Interviewer: The target is H/ACA ribonucleoprotein complex subunit 2 from Nosema bombycis.

Target sequence: MLKIAQPIASEETLKVINEVLKGIEKPITGVKACQKAICNGEKGVLVLTGDTTPMDLITHLPALCEEHGVKYVFIKTKKQLKGEVTCVFIKKDDEGLKVYKSL

Starting minibinder: GEEEIRKLFEEVVKELAEIYKKKSGDELTYAFHGAYRAFLRRLARLGVSEKLAEELRDVAVALFLARLRGDSKAYYEEIKRDAEKVIKEAAQ

Here is the predicted structure of the unmutated complex.
Amino acid sequence: MLKIAQPIASEETLKVINEVLKGIEKPITGVKACQKAICNGEKGVLVLTGDTTPMDLITHLPALCEEHGVKYVFIKTKKQLKGEVTCVFIKKDDEGLKVYKSL
Amino acid sequence: GEEEIRKLFEEVVKELAEIYKKKSGDELTYAFHGAYRAFLRRLARLGVSEKLAEELRDVAVALFLARLRGDSKAYYEEIKRDAEKVIKEAAQ
């Protein structure tokens, strides 16, 4: 469907992502905040949604992640992700280690 | 026409790879978005609809990323087939 939406999270990883997000009071969400966290050297996982429109909002983020050694993964739709956000950055030390290791 | 659209598509894929190789952080981000805008503008000048131009941009990025990530040959070929389909549709 959306060809840039790789890798796609497994059902197990999606469950872990959403469980971890329930425990985070103020997650880092949105393109600008996620990009800032990555560029500042934060360790963690960037979660992206494959049904984002317009898609050009996030198409540079996988490349940015590759450059900074940040793991990233796509969820097929916003509906599957808690908060129905375009993207969320889960820090490695906010219980995000579980997500990080599930990749 | 189709030939011109295909040339622009190939050029933007190459440009994305060069940007990735040469730039980082905010510079990479700005350069990617600059490349996107230039690509869409050039397609618009050829009469390509906004919808098809954006689809071509998405496929171009997917092709670049598939190569960068080392995705399977089968997936890479699927993207190339999608690109040809959209190029032909855009040329109509």

Designer: Every structure and outcome here is computed rather than measured.

Interviewer: The first trial swaps the binder's D82 for glutamate. Is the D82E variant a stronger binder?

Designer: No, it's predicted to bind about as well, so the starting design remains our template. D82, on the binder's fourth helix, forms a salt bridge with target K3. Glutamate keeps the charge but makes no steady contact. Binder E78 also pairs with K3, which may be why the loss matters little.

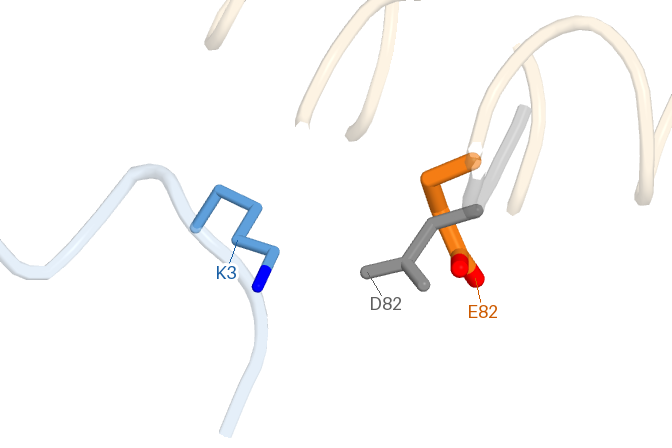
D82E with target K3, showing the old side chain in gray, the new one in orange and the target residue in blue. These views use one predicted model apiece and draw its polar contacts as dashes; the discussion ignores those that don't recur across predictions.

Interviewer: How does L65I look for binding?

Designer: Unremarkable, with predicted binding unchanged, so leucine stays. From helix 3, L65 rests against target I4, P62 and A63. Isoleucine, branched nearer the backbone, keeps P62 and A63 but loses I4. Elsewhere, binder Y36 gains a hydrogen bond to the backbone of target T59, while binder Y75 leaves target Q6. These changes may offset each other.

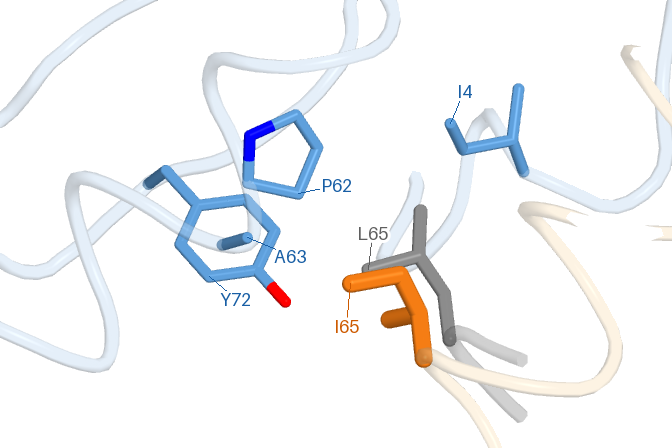
L65I with target I4, P62, A63 and Y72.

Interviewer: What's the binding verdict on T29I?

Designer: Favorable: stronger predicted binding, and this becomes the template. T29, on helix 2, lies against target Q35 and H60 and hydrogen-bonds to Q35. Isoleucine gives up that bond, keeps both neighbors and also reaches target L64. I infer that covering this hydrophobic side chain is worth more than the hydroxyl's bond.

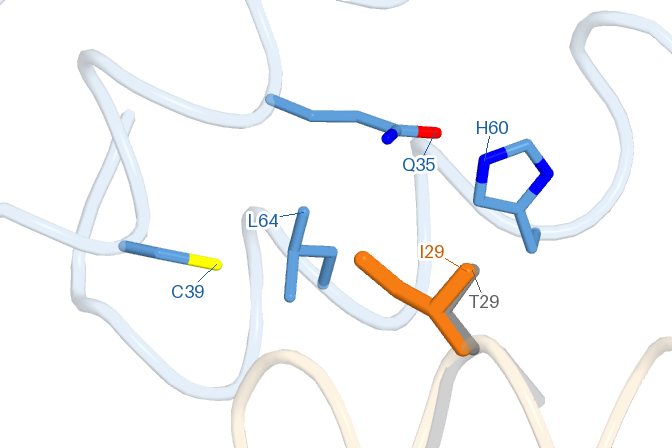
T29I with target Q35, C39, H60 and L64.

Interviewer: Is the A62K version a better binder than the template?

Designer: No, it's predicted to be far poorer, and it's dropped. A62, on helix 3, nestles against target K3 and I4. With lysine, the binder can't be placed reliably on the target, so there are no new contacts to interpret. Plausibly the long side chain crowds the site, and its positive charge repels target K3.

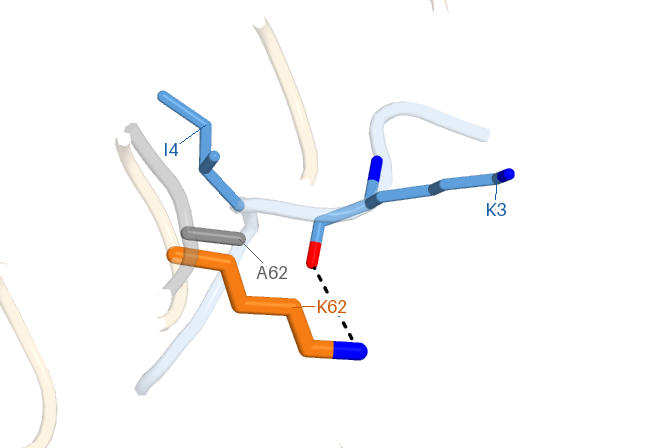
A62K with target K3 and I4.

Interviewer: Does R69H make a stronger binder?

Designer: No, a weaker one by prediction, so arginine stays. R69, on helix 3, touches target Q6 and hydrogen-bonds to target Y72. The shorter histidine bonds to target E66 and Y72 but loses Q6. Binder Y36 gains a bond to the backbone of target T59. However, binder L65 loses target A63, and binder Y75 loses both target Q6 and its bond to the backbone of target K3. The new bonds apparently can't repay that wider loosening.

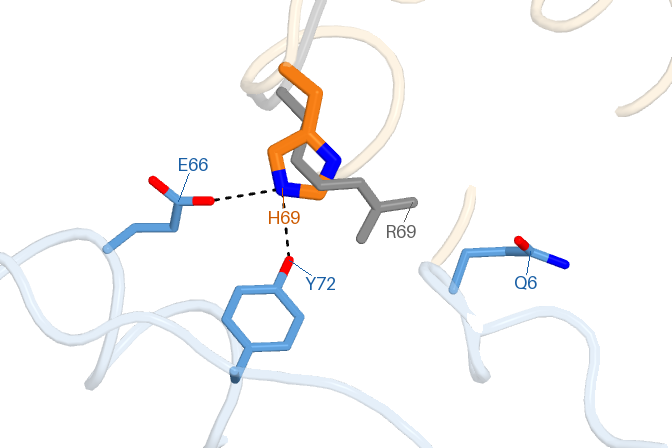
R69H with target Q6, E66 and Y72.

Interviewer: How does binding look with L28N?

Designer: Poor; modelled binding deteriorates, and the template keeps leucine. L28, on helix 2, only grazes target E67. Asparagine hydrogen-bonds to that glutamate, but binder S24 loses its contact there. An amide must shed water to make such a bond, so it may gain too little to justify replacing leucine, which also suits a helix better.

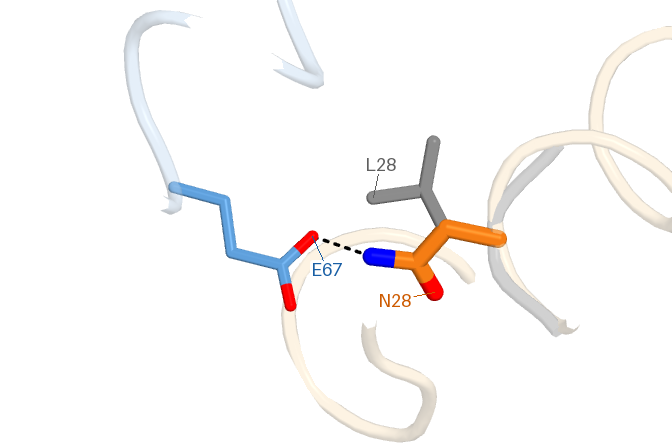
L28N with target E67.

Interviewer: What's the verdict on A62T?

Designer: Indifferent: no real change in predicted binding, so alanine stays. Where alanine meets target K3 and I4, threonine meets only K3, and binder Y75 slips away from target Q6. The site seems to tolerate a slightly larger, uncharged side chain without profiting from it.

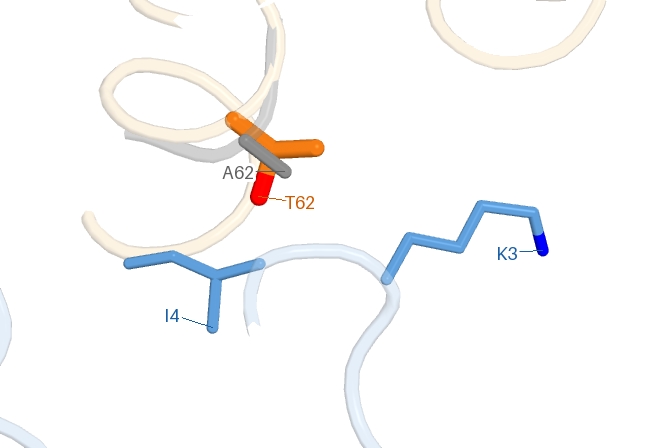
A62T with target K3 and I4.

Interviewer: Does the D26Y version bind better than the template?

Designer: Yes, it's predicted to bind far better, and it becomes the new template. D26, on helix 2, hardly reaches target C39, whereas tyrosine settles against it. The backbone of binder G25 also gains a hydrogen bond to target H68. Cysteine is fairly nonpolar, so an aromatic ring is probably a better partner than a short, charged side chain.

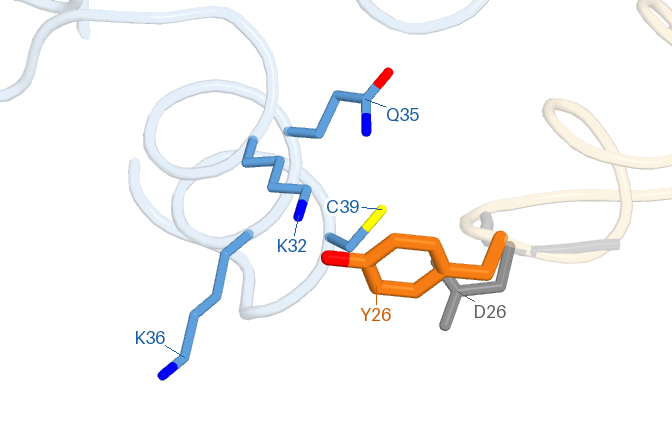
D26Y with target K32, Q35, K36 and C39.

Interviewer: Is the G34A variant a stronger binder?

Designer: No, it's expected to bind about as well, and glycine stays. Neither residue at this helix 2 position makes a lasting target contact. Alanine generally favors a helix more than glycine does, but no benefit shows here.

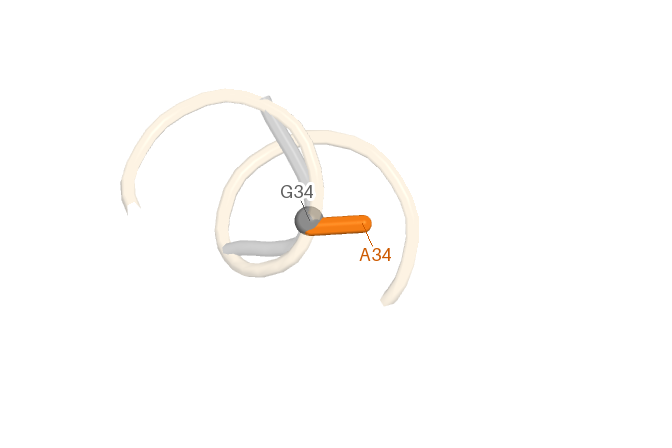
G34A, with no target residue close enough to be drawn.

Interviewer: How does Y76Q look for binding?

Designer: Unremarkable, with computed binding unchanged, so it isn't carried forward. Neither tyrosine nor glutamine steadily engages the target from this spot on helix 4. Binder G25 shifts its backbone hydrogen bond from target H68 to E67, and binder Y75 comes against target K3, to little net effect.

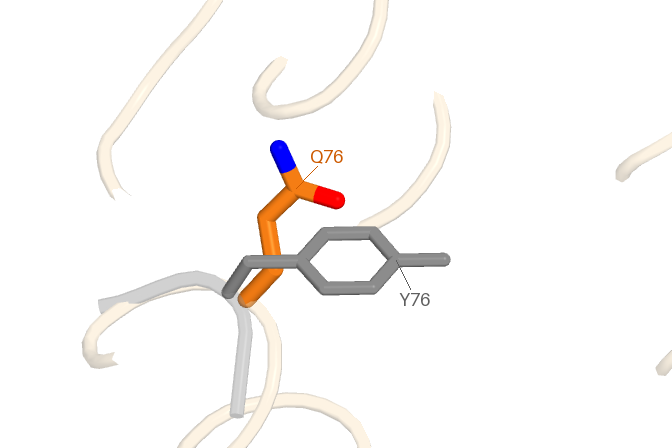
Y76Q, with no target residue near enough to show.

Interviewer: What's the binding verdict on A62L?

Designer: Unfavorable: weaker predicted binding, and alanine stays. Leucine touches target K3 and I4 as alanine does, but neighboring binder V61 loses its hold on I4. Together with the lysine and threonine trials, that suggests limited room. Even a hydrophobic side chain can apparently wedge its neighbor away from a hydrophobic partner.

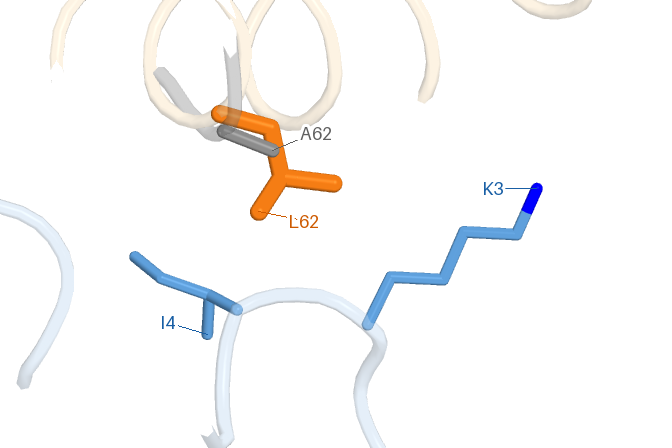
A62L with target K3 and I4.

Interviewer: Is the R57Y version a better binder than the template?

Designer: Yes, far better in the predictions, so it becomes the template. R57, on helix 3, lies against target D56, while tyrosine lies against target T59. Binder Y36 trades its hydrogen bond to T59 for packing against target M55 and D56, and binder Y20 picks up target A63. The hydrogen bonds from binder G25 to target H68 and from binder H33 to target H60 disappear. My reading is that broader packing outweighs the lost bonds, so the benefit may extend well beyond the new ring.

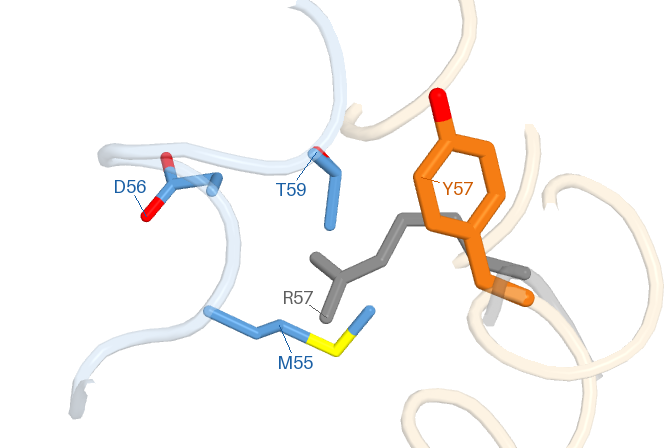
R57Y with target M55, D56 and T59.

Interviewer: Does L68I give a stronger binder?

Designer: No, it's modelled as binding about equally well, and leucine stays. Both side chains lean on target E66 from helix 3. They have the same size and similar chemistry, and this contact seems indifferent to where the chain branches.

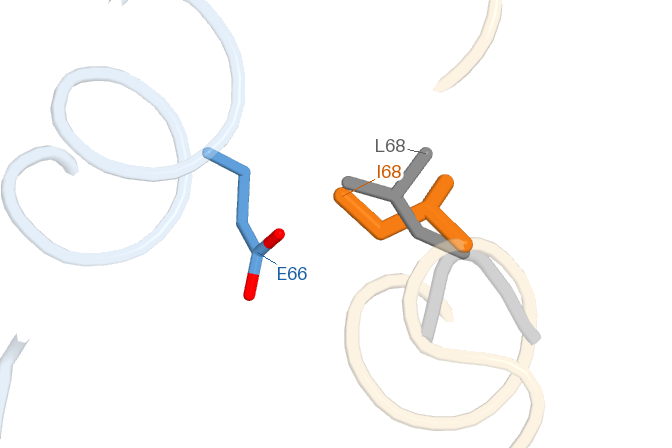
L68I with target E66.

Interviewer: How does binding look with G25A?

Designer: Much the same in the predictions, so glycine stays. G25 sits in a binder loop, just brushing target C39, L64 and H68. Alanine makes firmer contact with C39, and its backbone hydrogen-bonds to target E67. The contacts don't explain why that brings no gain.

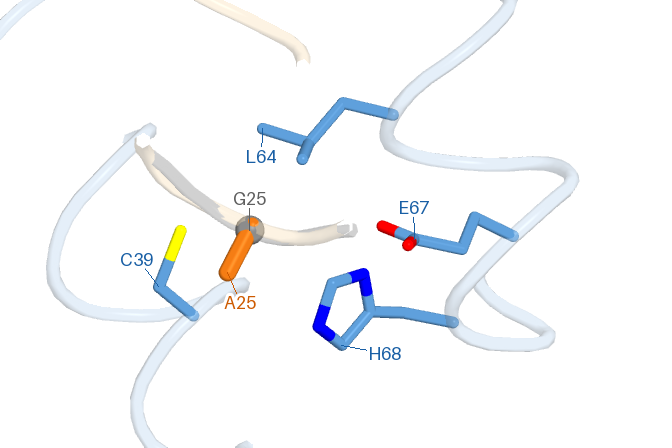
G25A with target C39, L64, E67 and H68.

Interviewer: What's the verdict on L65M?

Designer: Indifferent: no real change in computed binding, and the template keeps leucine. L65 now touches target I4 and P62, while the flexible methionine touches target P62 and A63. As with isoleucine, a similarly sized hydrophobic side chain seems to serve this nonpolar patch about equally well.

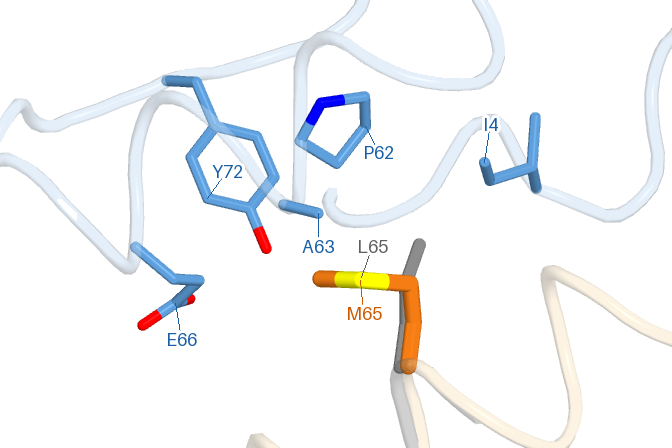
L65M with target I4, P62, A63, E66 and Y72.

Interviewer: Does the S24N version bind better than the template?

Designer: No, they're predicted to be on par, so serine stays. From its loop, S24 only skims target E67, and asparagine sits more closely against it. Binder G25 gains a backbone hydrogen bond to target H68 and binder L28 reaches target L64, but binder Y20 loses target A63. That loss may cancel the gains.

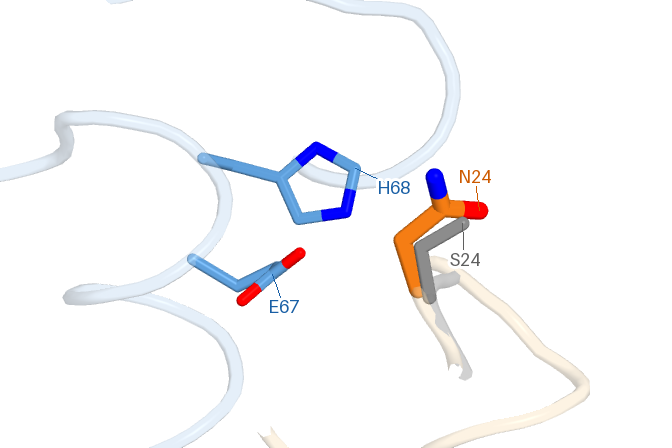
S24N with target E67 and H68.

Interviewer: Is the Y20F variant a stronger binder?

Designer: No, it's predicted to bind about as well, and tyrosine stays. From helix 1, either ring covers target A63, E66 and E67. Since phenylalanine lacks only the hydroxyl, the ring itself probably supplies what this position contributes.

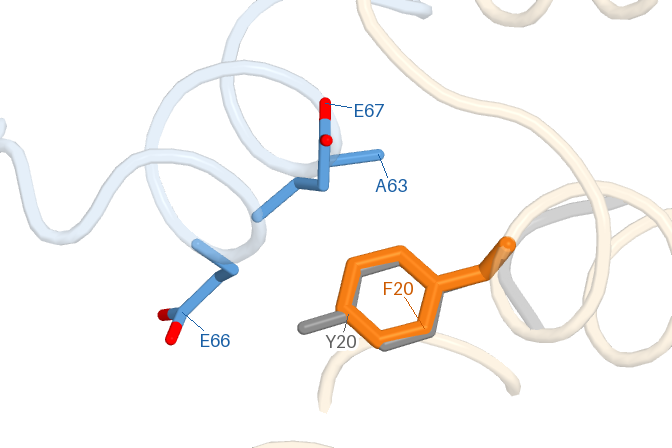
Y20F with target A63, E66 and E67.

Interviewer: Which design comes out best overall?

Designer: The one carrying T29I, D26Y and R57Y. It's predicted to bind far better than the starting design, and its interface is modelled with confidence.

Final sequence: GEEEIRKLFEEVVKELAEIYKKKSGYELIYAFHGAYRAFLRRLARLGVSEKLAEELYDVAVALFLARLRGDSKAYYEEIKRDAEKVIKEAAQ

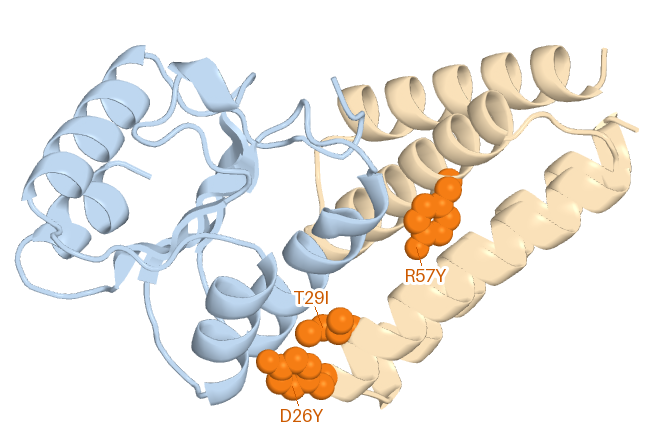
The whole final complex, with the target in pale blue, the binder in pale orange and the side chains changed by D26Y, T29I and R57Y as orange spheres.

Interviewer: So what does this target want from a binder?

Designer: The predictions favor aromatic and hydrophobic side chains against its helical surface. On the binder, that means tyrosine at 26 over target C39, isoleucine at 29 across target Q35, H60 and L64, and tyrosine at 57 against target T59. Each replaces a polar or charged residue and adds packing.

They also favor a small residue at binder position 62, beside target K3 and I4. Other binder positions are more forgiving: 20 accepts tyrosine or phenylalanine, 65 takes leucine, isoleucine or methionine, and 68 takes leucine or isoleucine. At 69, arginine is preferred to histidine, lying against target E66 and bonding to target Y72.

Other parts of the modelled interface are never swapped, so their preferences remain open. Binder F32 and H33 cover target H60, binder Y36 and E54 meet target M55, and binder V61 meets target I4. Binder D58 hydrogen-bonds to the backbone of target K3 and I4, and binder E78 pairs with the charge of K3. Binder D82 does too, though its salt bridge appears dispensable.

The predictions disfavor long or bulky side chains at binder position 62, lysine above all, and asparagine in place of leucine at 28. They also caution against judging a swap by its new hydrogen bonds: here, a bond gained while neighbors lose their packing tends to be a poor trade.